Side-chain substitutions in a minibinder against a probable nicotinate-nucleotide adenylyltransferase

The target was a probable nicotinate-nucleotide adenylyltransferase: MKKIGLFGGTFDPPHNGHLLMANEVRFQVGLDEIWFIPNHKPPHKTDRKRADSRHRVKMVEAAIESNPHFRLELIEMEREGPSYTVDTVELLKKRHPEDEFFFMIGADMVEYLPKWHRIDDLLQMITFIGMKRPGYTGSTTYSLLFADVPAFDVSSTLIRQRIMQEKPVDYLLPKAVERYIKEHHLYES

The starting binder, which served as the first template, was: EIILKKLSYEEKKEFLREFVKIWEESGGNLELAFERFFALQRSKGIYIDEDAFLDYTESLTPGLR

All structures and binding outcomes here were computed, not measured.

The first design changed valine 20 to tryptophan and glutamate 31 to tyrosine. In the binder's first helix, Val20 had rested on the target's Tyr112 and Lys115; in its second, Glu31 had grazed target Pro43. The pair was predicted to weaken binding and was dropped. The new rings reached target Met109 and Tyr112 and the Pro42 to His44 loop, respectively, but the binder's Phe38 and Glu50 lost His44. The added bulk may have displaced existing contacts.

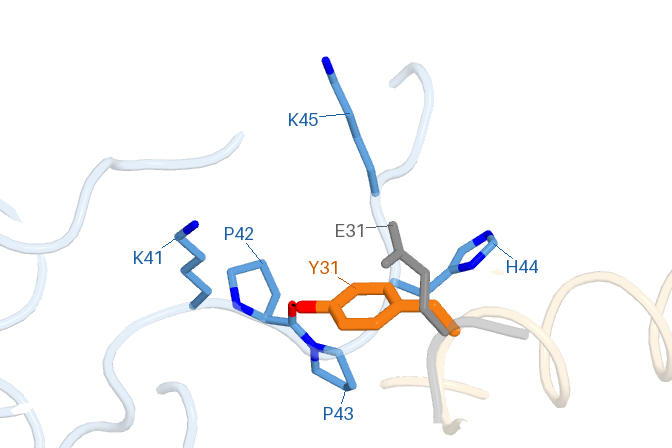
Glutamate 31 to tyrosine beside target Pro42, Pro43 and His44, with the old side chain gray, the new one orange and target residues blue. Here and below, any dashes link polar atoms that lie close in one sampled model; the description keeps to bonds found in a majority of the models.

In the binder's third helix, serine 59 to phenylalanine was combined with threonine 61 to valine. Ser59 had brushed the target's Gly106 and Met131, and Thr61 had packed against its Met109 and Trp116. The design was predicted to be neutral, so the template stayed. Phe59 settled among target Phe7, His18, Met21 and Met131, while Val61 kept little contact, so a gain and a loss may have cancelled.

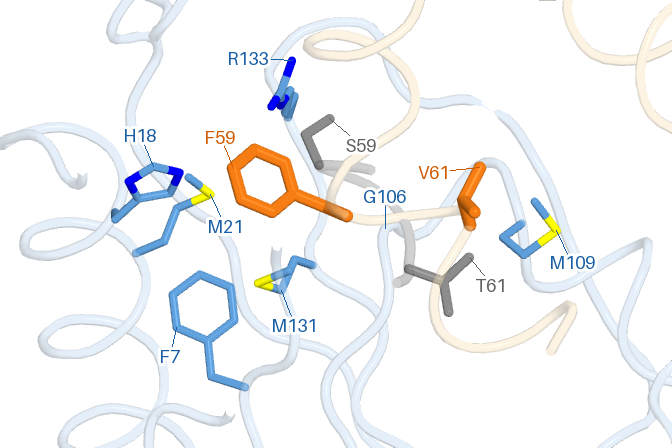
Serine 59 to phenylalanine and threonine 61 to valine, with target Phe7, His18, Met21, Met109 and Met131.

Next came phenylalanine 34 to leucine and glutamate 58 to arginine. The binder's Phe34, in the second helix, had lain against target Pro43 and His44, and its Glu58 had hydrogen-bonded to target Thr10. This design was predicted to be strongly deleterious and was discarded. Leu34 held only His44, and Arg58 scarcely met Thr10. Lost ring packing, the charge reversal or both could have been responsible.

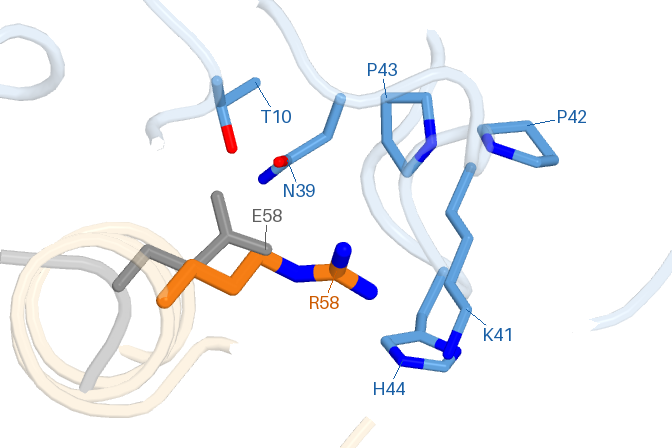
Glutamate 58 to arginine near target Thr10 and Pro42 to His44.

Leucine 16 to isoleucine accompanied glutamate 50 to aspartate. The binder's Leu16 had packed on target Asp108 and Tyr112, and its Glu50 had hydrogen-bonded to target His44. Predicted binding was about unchanged, and neither substitution was kept. The binder shifted, placing Ile16 on the target's Met109 and Tyr112 and Asp50 on its Thr46. These similar side chains apparently found comparable partners.

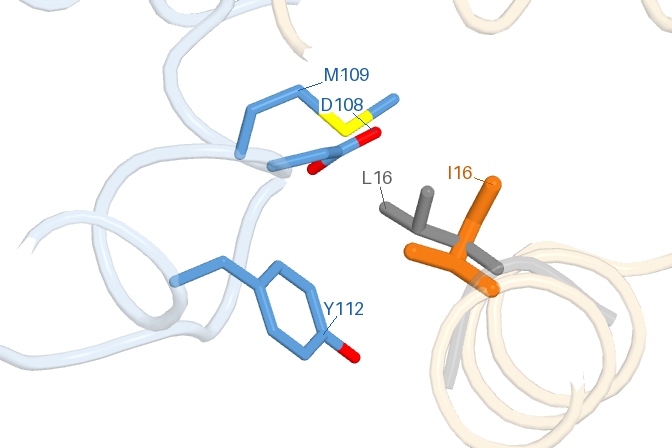
Leucine 16 to isoleucine among target Asp108, Met109 and Tyr112.

Another design changed glutamate 31 to glycine and glutamate 58 to asparagine, removing the acids that had skimmed target Pro43 and bonded to target Thr10. It was predicted to be neutral and was not adopted. Gly31 made only slight contact, while Asn58 preserved the Thr10 hydrogen bond and packed on target Gly9. Hydrogen bonding at position 58 therefore seemed to matter more than negative charge.

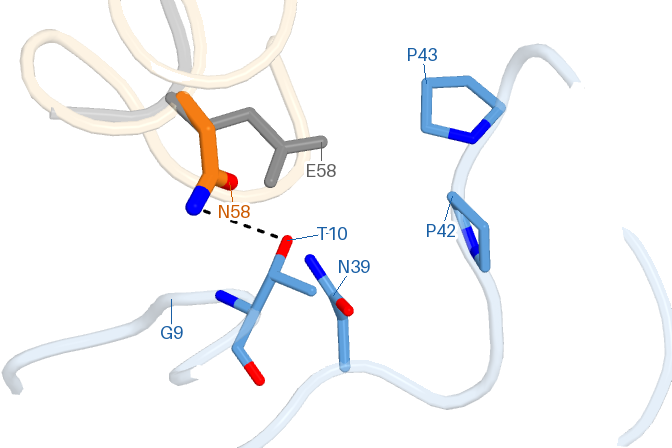
Glutamate 58 to asparagine beside target Gly9 and Thr10.

Phenylalanine 34 to alanine and glutamate 58 to phenylalanine altered the binder's contacts with target Pro43, His44 and Thr10. The combination was predicted to impair binding and was set aside. Ala34 had no lasting contact, and Phe58 lay against target Pro42 with no bond to Thr10. The ring gained at one position apparently could not repay these losses.

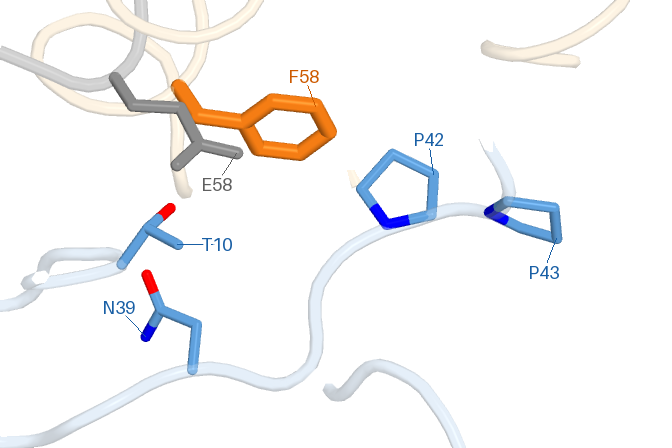
Glutamate 58 to phenylalanine near target Thr10 and Pro42.

Valine 20 to phenylalanine was paired with arginine 65 to leucine. The binder's Val20 had touched target Tyr112 and Lys115, while its terminal Arg65 had formed a salt bridge with target Glu76 and contacted Ser83 and Tyr84. The predicted effect was neutral, leaving the template in place. Phe20 packed on target Met109 and Tyr112, and Leu65 on target Trp116. A ring could thus be tolerated at position 20, and the terminal salt bridge appeared replaceable.

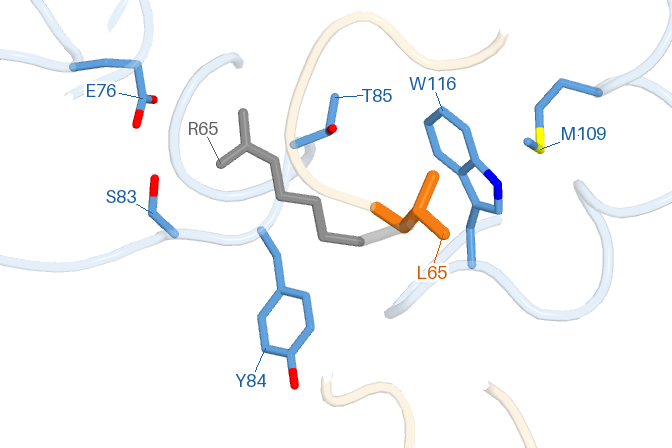
Arginine 65 to leucine, with target Glu76, Ser83, Tyr84 and Trp116.

The following design carried glutamate 24 to valine and glutamate 50 to aspartate. In the template, Glu24 of the first helix had paired with the target's Lys115, and Glu50 with its His44. This too was predicted to be neutral and was not retained. Val24 still packed on Lys115, whereas Asp50 made no persistent contact. Neither polar interaction seemed essential.

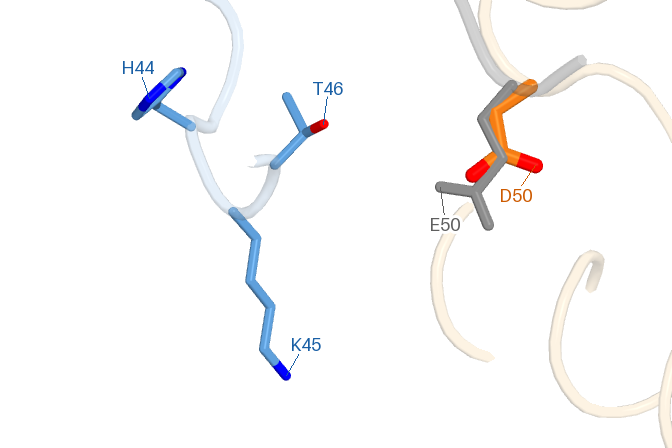
Glutamate 50 to aspartate near target His44, Lys45 and Thr46.

Leucine 30 to lysine was tried with aspartate 51 to glutamate. The binder's Leu30 had packed on target Pro43. Its Asp51, early in the third helix, had formed salt bridges with target Arg48, Arg50 and Arg160 and hydrogen bonds with Thr46 and Thr157. The design was predicted to be deleterious and was dropped. Lys30 left Pro43, and Glu51 kept the salt bridges but lost the hydrogen bonds. The longer acid may have fitted poorly, although the lost hydrophobic contact could also explain the result.

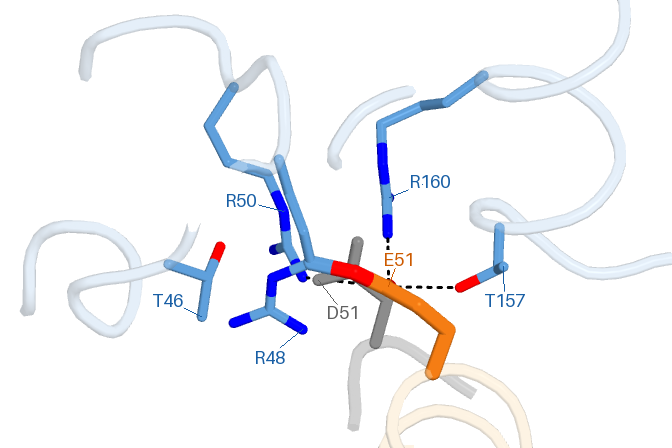
Aspartate 51 to glutamate among target Thr46, Arg48, Arg50, Thr157 and Arg160.

Serine 59 to glutamine and arginine 65 to glutamine came next. The binder's Ser59 had barely reached target Gly106 and Met131, and its Arg65 had engaged target Glu76, Ser83 and Tyr84. The pair was predicted to improve binding, and this design became the template. Gln59 hydrogen-bonded to the backbone of target Gly8 and Gly106 and packed on Ile105, while Gln65 made only glancing contacts. An amide able to reach the backbone in this pocket was a plausible cause, though neither substitution was tested alone.

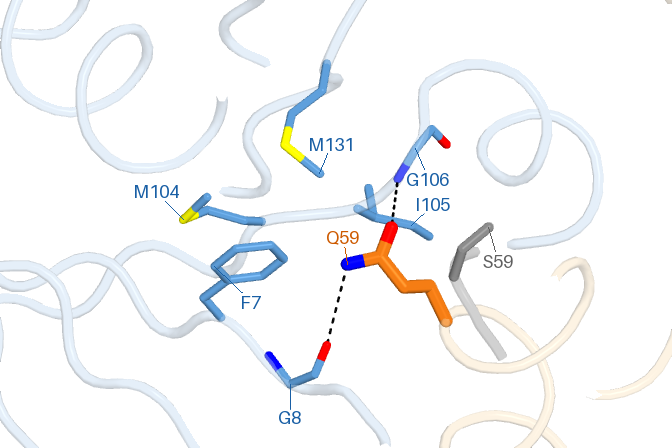
Serine 59 to glutamine near target Gly8, Ile105 and Gly106, with the old binder superimposed on the new pose.

On this template, aspartate 51 to phenylalanine was joined by leucine 60 to valine. The binder's Asp51 had bonded to target Thr46, Arg50 and Arg160, and its Leu60 had packed on target Met109 and Trp116. These substitutions were predicted to weaken binding greatly and were discarded. The binder moved, with Phe51 against the same arginines but unable to form salt bridges, and Val60 by target Gly106 and Asp108. Both charge pairing and hydrophobic packing had probably suffered.

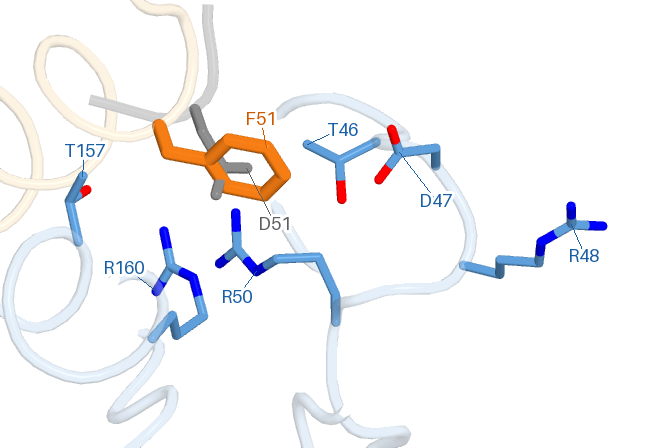
Aspartate 51 to phenylalanine among target Thr46, Arg50, Thr157 and Arg160.

Glutamate 24 to aspartate and leucine 54 to isoleucine followed. The binder's Glu24 had paired with target Lys115, and its Leu54 had covered target Pro42, Pro43 and His44. The design was predicted to impair binding, so the template stood. Asp24 kept its salt bridge, but Ile54 lost Pro42, and binder Asp51 lost target Arg160. Isoleucine's branching near the backbone may have suited this helical site less well.

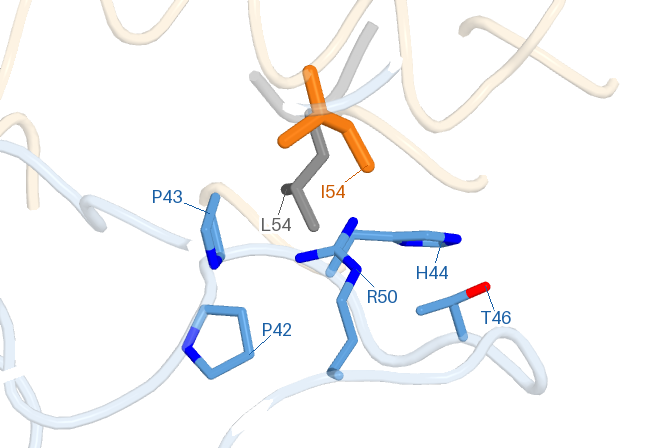
Leucine 54 to isoleucine against target Pro42, Pro43 and His44.

Phenylalanine 34 to leucine returned, now with leucine 60 to isoleucine. The original binder residues had packed on target Pro43 and His44 and on target Met109 and Trp116, respectively. The pair was predicted to be deleterious and was not kept. Ile60 retained its partners and added target Tyr112, whereas Leu34 and the neighboring binder Leu30 both lost Pro43. This pointed toward position 34, without isolating it.

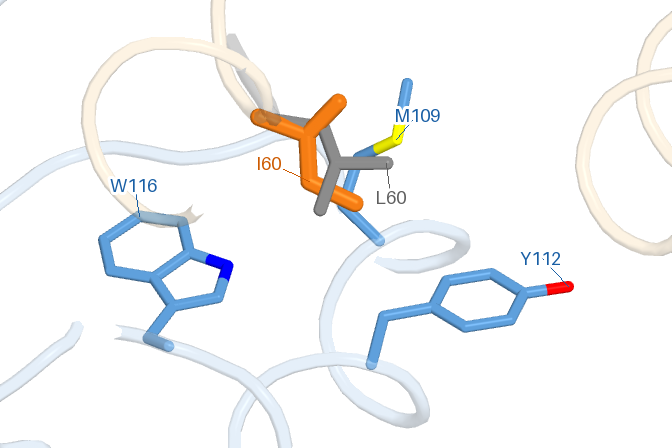
Leucine 60 to isoleucine among target Met109, Tyr112 and Trp116.

Phenylalanine 34 to glutamine was combined with leucine 64 to isoleucine. The binder's Phe34 had covered target Pro43 and His44, and its Leu64, ending the third helix, had rested on target Lys115 and Trp116. Predicted binding weakened sharply, and the design was dropped. Gln34 made no stable contact, and Ile64 only brushed target Tyr84. Losing packing on two separate patches probably accounted for the decline.

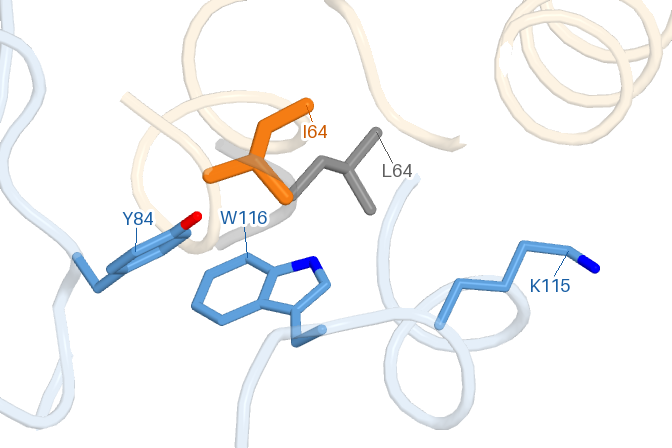
Leucine 64 to isoleucine, with target Tyr84, Lys115 and Trp116.

Lysine 6 to glutamate, in the binder's opening loop, came with lysine 21 to aspartate, in its first helix. Neither lysine had steadily touched the target in the template. The design was predicted to be beneficial and became the new template. Glu6 remained free, but Asp21 formed a salt bridge with target Lys115. The binder's Lys13 also paired with target Glu111, and its Tyr9 reached target Gly135 and Thr137. Better charge matching was a likely reason, though the two contributions could not be separated.

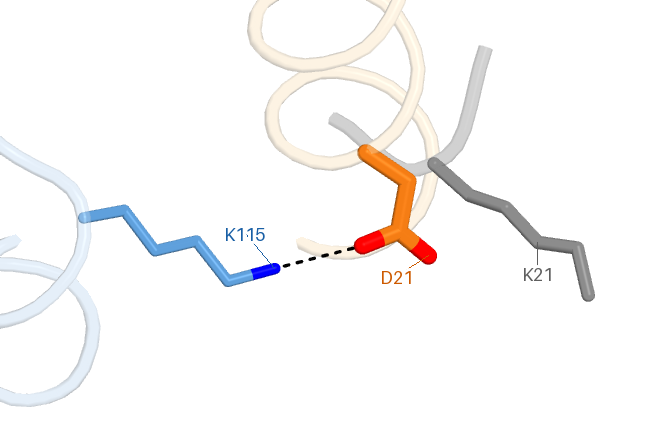
Lysine 21 to aspartate beside target Lys115.

Phenylalanine 34 to leucine was then paired with glutamate 50 to glycine. Both binder residues had packed on target His44, with Phe34 also touching Pro43 and Glu50 adding a hydrogen bond. The design was predicted to be strongly deleterious and was discarded. Leu34 and Gly50 barely met this loop, and the binder's Lys13 and Asp21 lost their salt bridges. Uncovering His44 from both positions may have loosened the wider interface, and glycine may have destabilized the helix.

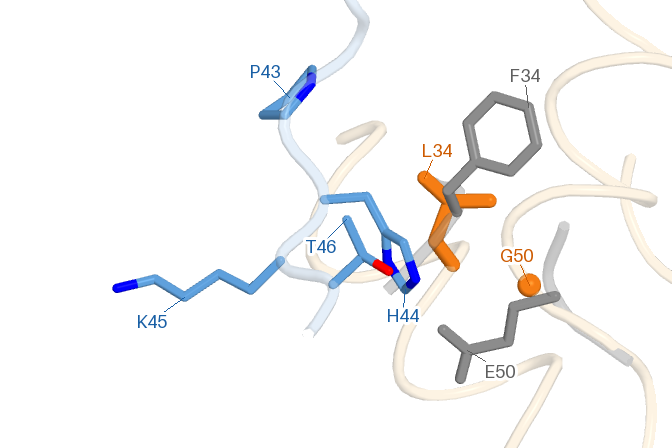
Phenylalanine 34 to leucine and glutamate 50 to glycine near target Pro43 and His44.

The best design carried lysine 6 to glutamate, lysine 21 to aspartate, serine 59 to glutamine and arginine 65 to glutamine. It had a confidently modelled interface and was predicted to bind far better than the start: EIILKELSYEEKKEFLREFVDIWEESGGNLELAFERFFALQRSKGIYIDEDAFLDYTEQLTPGLQ

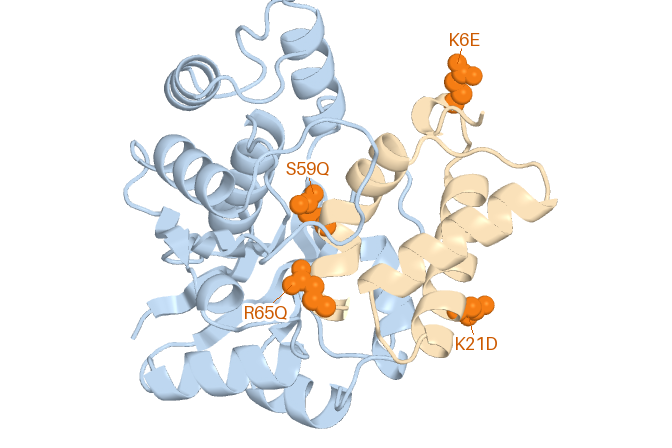
The final complex, with the target pale blue, the binder pale orange and the side chains that differ from the start as orange spheres.

The predictions favored a binder that covered the target's Pro43 and His44 with Phe34, supported by Leu30 and Leu54. Every design that replaced Phe34 fared worse, although each carried a second substitution. They favored aspartate at binder position 51, facing target Arg48, Arg50 and Arg160, and a hydrogen-bonding glutamate or asparagine at 58, beside target Thr10. At 59 they favored glutamine, which in the final model lay against target Phe7, Met21 and Met131 and kept a main-chain hydrogen bond to Gly106. Leucines at binder positions 60 and 64 suited the target's Met109 and Trp116 patch, and an acid at 21 complemented target Lys115.

Binder positions 16, 24 and 65 appeared more tolerant. The substitutions to avoid, judging from paired changes, were smaller or polar residues at 34, lysine at 30, a longer or uncharged side chain at 51, arginine or phenylalanine at 58, and β-branched replacements for the leucines at 54, 60 and 64.